Interviewer: The target is the FAD assembly factor SdhE from Alphaproteobacteria.

Target sequence: MTGDAELETRRKRLLYRSVYRGNKENDILLGQFARAHIAEFGIAELDQYERLLDTGDNEIFDWITGKVEVPTEADTPVLRKLLAFRVRF

Starting nanobody, numbered sequentially rather than by an antibody scheme: DVQLVESGGGLVQPGGSLRLSCAASGDISKFYNTGWYRQAPGKQRELVATIYIGGRTVYADSVKGRFTISRDNAKNTVYLQMNSLRPEDTAVYYCNAILLLGGGGIPEYWGQGTLVTVSS

In silico complex, binder last:
Amino acid sequence: MTGDAELETRRKRLLYRSVYRGNKENDILLGQFARAHIAEFGIAELDQYERLLDTGDNEIFDWITGKVEVPTEADTPVLRKLLAFRVRF
Amino acid sequence: DVQLVESGGGLVQPGGSLRLSCAASGDISKFYNTGWYRQAPGKQRELVATIYIGGRTVYADSVKGRFTISRDNAKNTVYLQMNSLRPEDTAVYYCNAILLLGGGGIPEYWGQGTLVTVSS
């Protein structure tokens, strides 16, 4: 399997994980973000995003809304993109 | 339905200050975010500032250090304090709010706008 095919397979898997978390707010927030950005992610961004998706839904929501400060170990370029991302109606 | 009513716009000299208010008919403590956009003649509407339900704020680079967004949940009002105003801040300023209903809907509401003119 070529590297491009492996990347695309990984992008599809992480998009699925973004849309179907089982928490309605995060499904919307992460689903829209992934649809807008996942195609541009290379290996480093996909690693950062996969670690983010391993994080609990309440933690992600609290970071996005500012209820809890982002800890240093979670503060990645991909998370910064998520924090800058505006959901659409 | 949520209604948003802006006030506080007007004519001000460069270097001056204005405070915009956005009064909401709904409980703003439950809005996902509330914020301000502006549109100058012939330009696209652009984000100025947003405050999220958890307190995080985001500003356009062009206003950082000069504008401050805040909210008063008891008064159901979001404010934009605008200092060191410049002619390029001249625009109609719109209040915007987004709710997350939990059922998959993302209703977005806009006010009618308040004009800010910065001129000698």

Designer: Every structure and outcome here is computed, not measured, with each effect judged by comparing predicted interfaces.

Interviewer: What happens with the swap of the binder's Gly102 to Trp?

Designer: Gly102, in the CDR3 loop, only grazes the target's Lys24 and Glu25. The variant ranks worse than the parent sequence, which is the best design so far, and has no reliable placement on the target. Glycine allows backbone angles that other residues resist, so the loop may need that freedom.

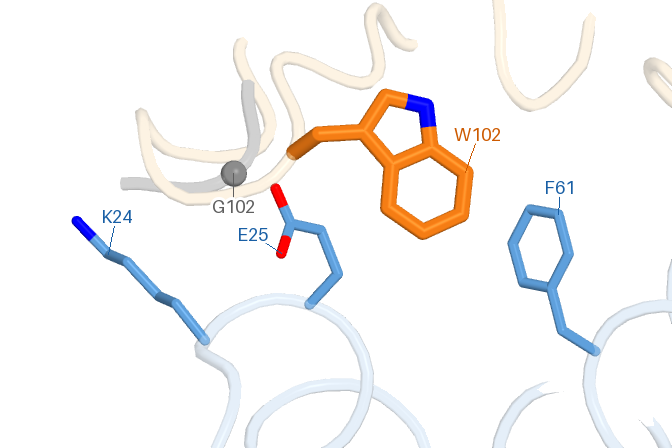
Gly102 to Trp near the target's Lys24, Glu25 and Phe61, with the old residue in gray, the new in orange and target residues in blue. Only one of the repeated predictions is pictured each time, with dashes for its possible hydrogen bonds; only those that persist from model to model count as bonds in the text.

Interviewer: And its neighbor, Gly103 to Ala?

Designer: This CDR3 glycine brushes the target's Lys24. Alanine is predicted to be damaging, and the binding position becomes uncertain. Only a methyl group is added, which hints that backbone shape matters here.

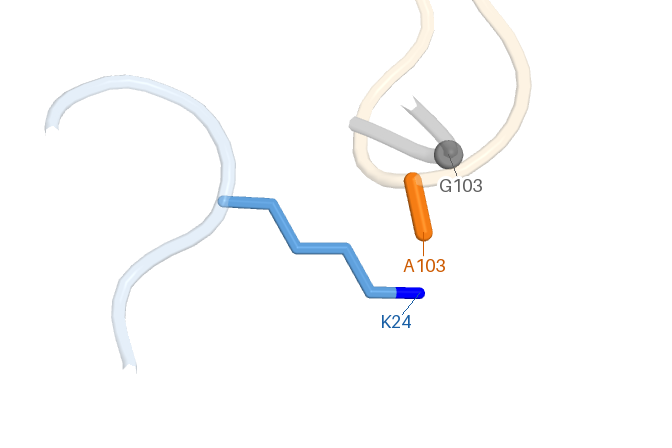
Gly103 to Ala, laid onto the parent's pose, near the target's Lys24.

Interviewer: Further along CDR3, what about Ile106 to Thr?

Designer: Ile106 rests against Ile28 on a target helix. The variant is predicted to bind worse, with no dependable pose. Threonine keeps the branched shape but is smaller and carries a hydroxyl, probably a poorer match for a hydrocarbon neighbor.

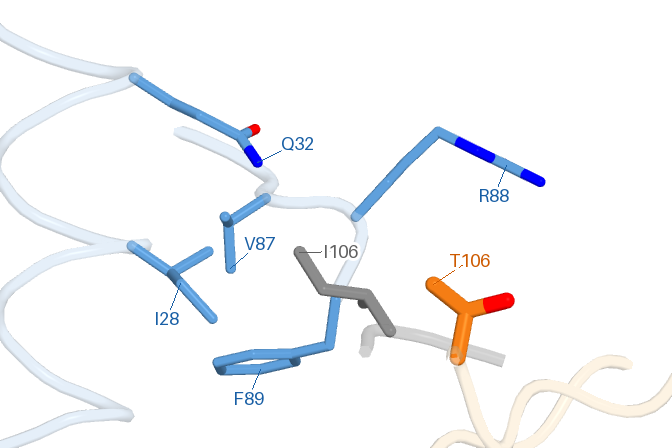
Ile106 to Thr, with the target's Ile28, Gln32, Val87, Arg88 and Phe89.

Interviewer: How does Ile106 to Ser compare?

Designer: It replaces the same side chain beside the target's Ile28, and it also ranks worse than the parent sequence. The complex is again unsettled. Together, the two swaps suggest that small polar residues supply too little hydrophobic surface here.

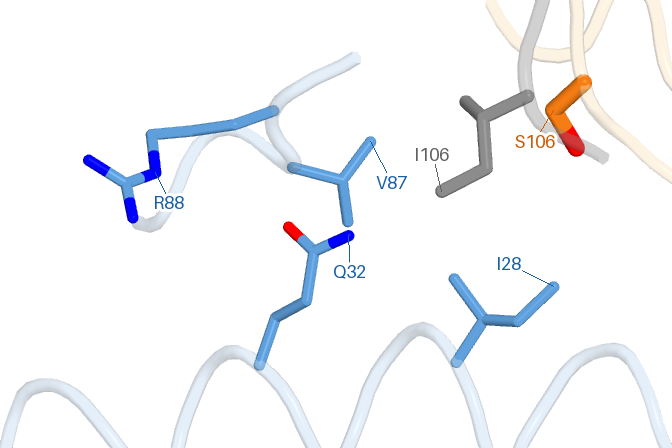
Ile106 to Ser, laid onto the parent's pose, with the target's Ile28, Gln32, Val87 and Arg88.

Interviewer: In CDR1, what does Tyr32 to Trp do?

Designer: The binder's Tyr32 nestles among the target's Leu29, Phe61, Ile64 and Thr65, a largely hydrophobic patch formed by helices. The swap is predicted to be damaging and leaves no trustworthy pose. Tryptophan is still aromatic, but its double ring may be too large for a space that tyrosine already fills.

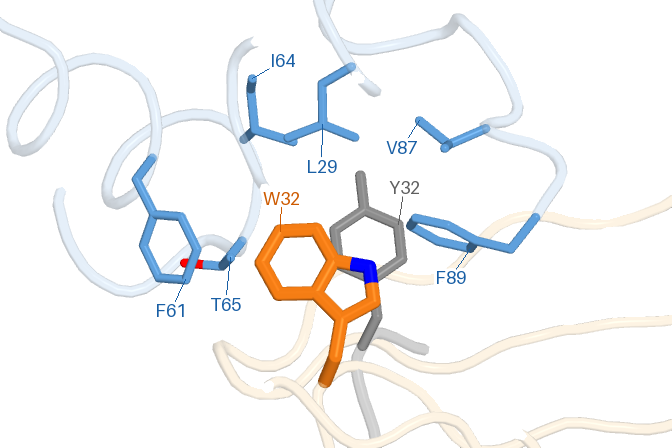
Tyr32 to Trp, with the target's Leu29, Phe61, Ile64, Thr65, Val87 and Phe89.

Interviewer: What about Gly55 to Leu, in CDR2?

Designer: Gly55 makes a hydrogen bond from its backbone to the backbone of the target's Thr65. With leucine, the variant ranks worse and cannot be placed with confidence. Leucine could make that bond in principle, but it may disfavor the loop shape that lines it up.

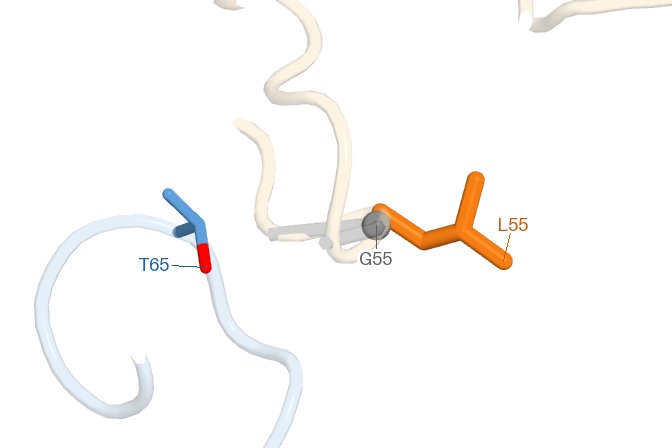
Gly55 to Leu beside the target's Thr65.

Interviewer: How does Ile98 to Asp fare?

Designer: Ile98, early in CDR3, leans on Val87 in the target's C-terminal tail. This variant is predicted to bind worse, and its position on the target is unclear. A likely reason is that aspartate must shed water to sit against valine, which offers its charge nothing in return.

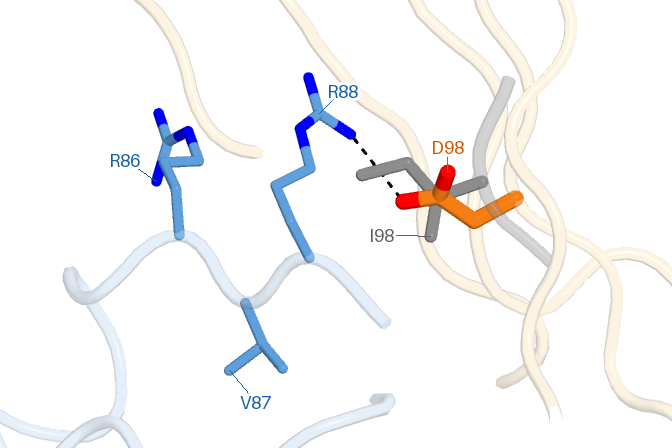
Ile98 to Asp, with the target's Arg86, Val87 and Arg88.

Interviewer: And Arg56 to Pro?

Designer: Arg56, in CDR2, hydrogen bonds to the backbone of the target's Ile64 and Leu83, lies against Leu83, and shares a backbone-to-backbone bond with Thr65. Proline ranks worse, with no convincing pose. It lacks both the long hydrogen-bonding side chain and the backbone NH, and it constrains the loop, so any of these could be responsible.

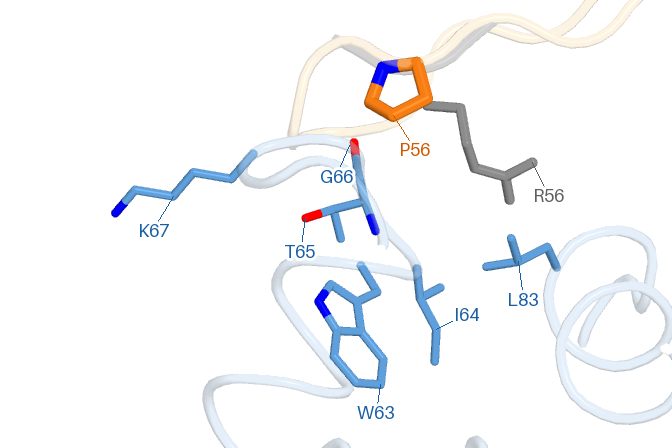
Arg56 to Pro, laid onto the parent's pose, with target residues including Ile64, Thr65 and Leu83.

Interviewer: In the same loop, what comes of Ile53 to Ser?

Designer: Ile53 presses against the target's Thr65. The swap is predicted to be advantageous, so this variant becomes the parent sequence. Ser53 makes only a glancing contact with Thr65, which means added contact does not explain the gain. Perhaps a smaller, polar side chain lets the neighboring backbone settle more easily.

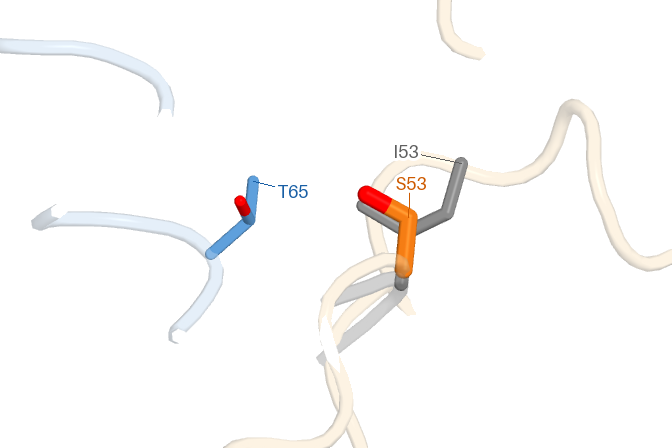
Ile53 to Ser beside the target's Thr65.

Interviewer: With Ser53 in place, what does Leu100 to Arg do?

Designer: In this parent, Leu100 of CDR3 touches the target's Glu25 and Phe61. The variant is predicted to bind far worse and has no reliable pose. A nearby glutamate might seem to invite arginine, but the surroundings are largely hydrophobic, and partly burying a charge there probably costs too much.

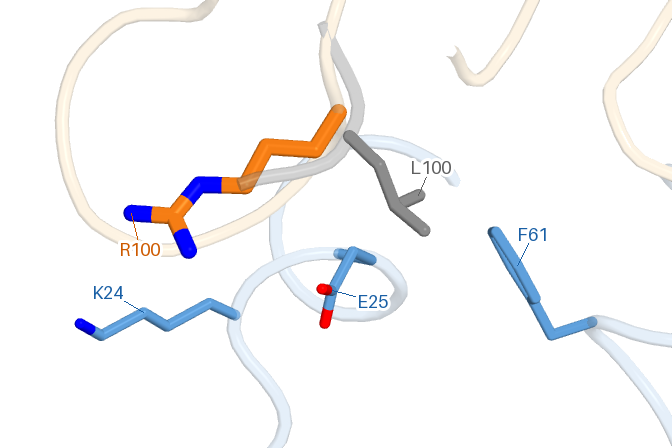
Leu100 to Arg, laid onto the parent's pose, with the target's Lys24, Glu25 and Phe61.

Interviewer: And Leu100 to Phe?

Designer: Starting from the same leucine contacts with the target's Glu25 and Phe61, the swap is predicted to be tolerated. It ranks about level, and the parent sequence stays. Phe100 keeps both partners and also reaches the target's Ile28 and Leu29. The ring seems compatible with this surface, but touching more residues brings no clear benefit.

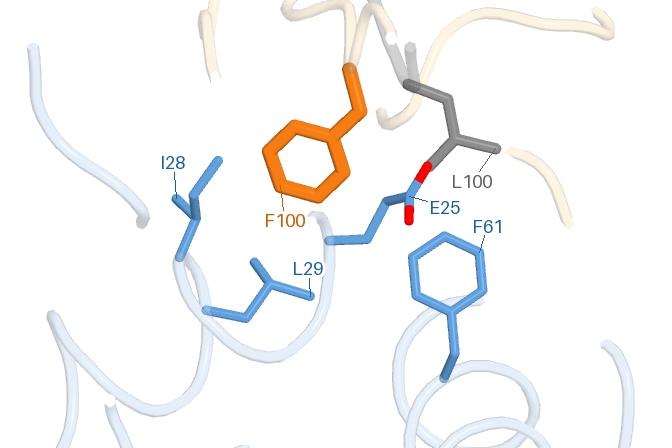
Leu100 to Phe, with the target's Glu25, Ile28, Leu29 and Phe61.

Interviewer: What about Thr34 to Val?

Designer: Thr34, in CDR1, has no consistent contact with the target. The ranking is essentially unchanged, and the swap is not kept. Valine stays clear of the target too, and its similar shape probably disturbs little.

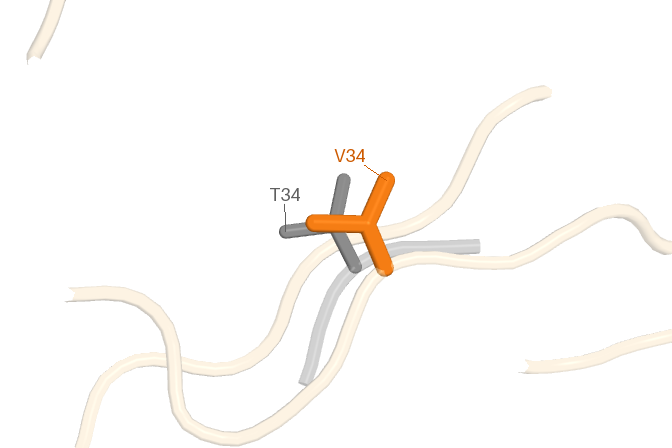
Thr34 to Val, with no target residue close enough to be drawn.

Interviewer: How does Val58 to Asp turn out?

Designer: Val58, in CDR2, also lacks a lasting target contact. The variant is predicted to bind better and becomes the parent sequence, now carrying Ser53 and Asp58. The aspartate forms a salt bridge with the target's Arg86. That plausibly explains the gain, since an idle side chain now meets an opposite charge.

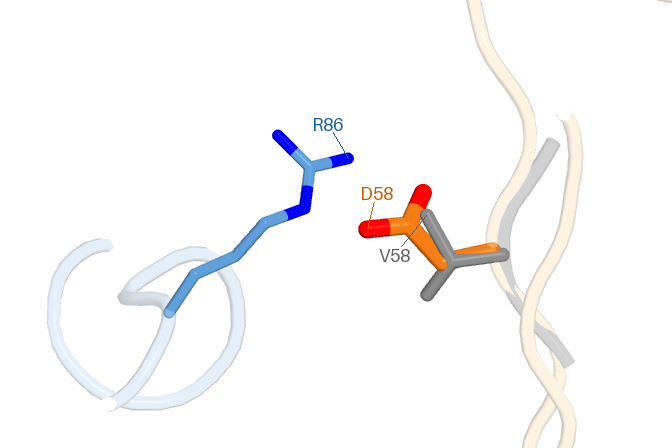
Val58 to Asp beside the target's Arg86.

Interviewer: What happens with Ile98 to Leu?

Designer: In the current parent, Ile98 sits against the target's Phe89. Leucine ranks better and is carried forward with Ser53 and Asp58. It touches both Val87 and Phe89, so moving the side chain's branch outward may improve the fit to the tail.

Other contacts shift too. The binder's Pro107 now meets Phe89 and its Glu108 no longer does, Ile106 leaves the target's Ile28, and the salt bridge from Asp58 to Arg86 disappears. The gain may therefore reflect the whole rearrangement.

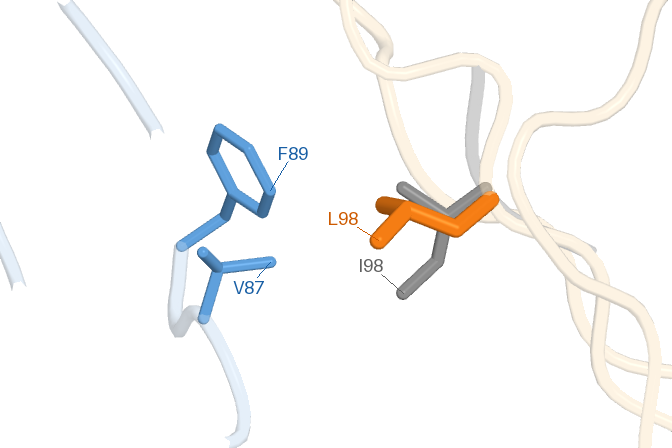
Ile98 to Leu, with the target's Val87 and Phe89.

Interviewer: What does Leu100 to Phe do in this background?

Designer: Leu100 now contacts the target's Glu25, Ile28, Leu29 and Phe89. This time phenylalanine is predicted to be damaging, and leucine stays. The ring keeps the first three partners but loses Phe89. The binder's Pro107 loses Phe89 as well, while Ile106 picks up Ile28 and Phe89. The ring may upset the arrangement that came with Leu98, which would explain why it was neutral in the earlier parent.

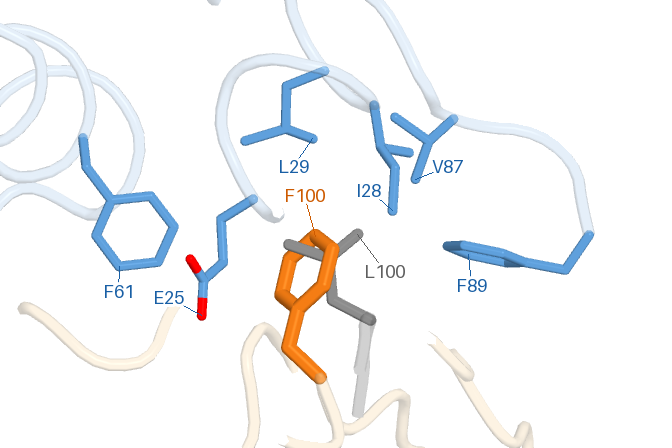
Leu100 to Phe, with the target's Glu25, Ile28, Leu29, Phe61, Val87 and Phe89.

Interviewer: And Gly102 to Ser?

Designer: In this parent, Gly102 makes no regular contact with the target. The variant ranks worse, so glycine is retained. Ser102 skims the target's Lys24, while the binder's Ile106 returns to Ile28 and Pro107 comes away from Phe89. Since both a small and a large replacement rank worse, glycine's backbone freedom is a likelier explanation than size alone.

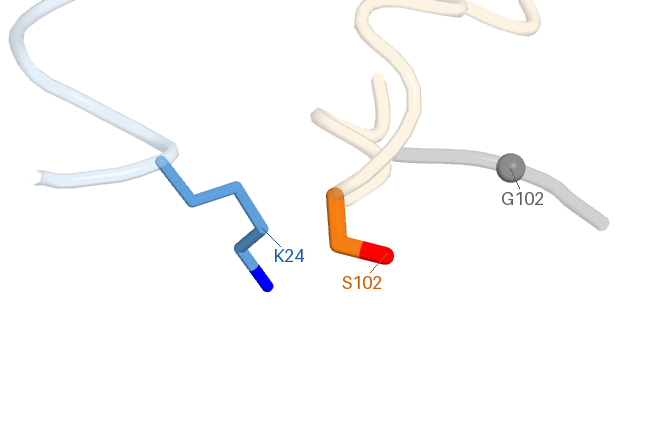
Gly102 to Ser near the target's Lys24, with the parent binder laid onto the variant's pose.

Interviewer: Which design comes out best overall?

Designer: The one combining Ile53 to Ser, Val58 to Asp and Ile98 to Leu. It ranks far better than the starting nanobody, and its interface is predicted with confidence.

Final sequence: DVQLVESGGGLVQPGGSLRLSCAASGDISKFYNTGWYRQAPGKQRELVATIYSGGRTDYADSVKGRFTISRDNAKNTVYLQMNSLRPEDTAVYYCNALLLLGGGGIPEYWGQGTLVTVSS

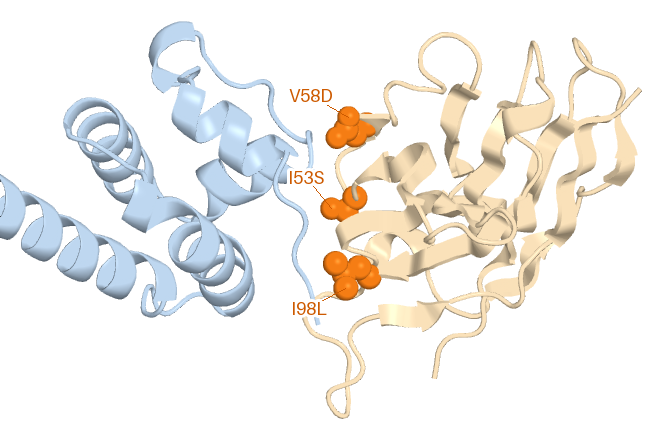
The whole final complex, with the target in pale blue, the binder in pale orange and the side chains that differ from the start as orange spheres.

Interviewer: What does this target want from a binder?

Designer: The predictions favor well-fitted hydrophobic side chains together with backbone hydrogen bonds. The binder's Tyr32 covers the target's Leu29, Phe61, Ile64 and Thr65. In CDR2, Gly54, Gly55 and Arg56 bond to the backbone of Thr65, and Arg56 also holds the backbone of Ile64 and Leu83. Beside them, serine is preferred to isoleucine at position 53.

In CDR3, leucine is favored at 98, against the target's Val87 and Phe89, and at 100, between the Glu25, Ile28 and Leu29 patch and Phe89. The binder's Pro107 also meets Phe89, and its Leu101 lies along Lys24 and Glu25, though neither is varied.

The target's Arg86 is met by the binder's Leu47 and Thr50 and by a hydrogen bond from Tyr52. Aspartate at binder position 58 ranks better than valine, although its salt bridge is absent from the final model.

The predictions argue against aspartate at binder position 98, arginine at 100, larger rings at 32 or, alongside Leu98, at 100, and proline at 56. Small polar residues at 106 are disfavored in the starting background. They also favor keeping the glycines at 55, 102 and 103, even where these make little contact with the target.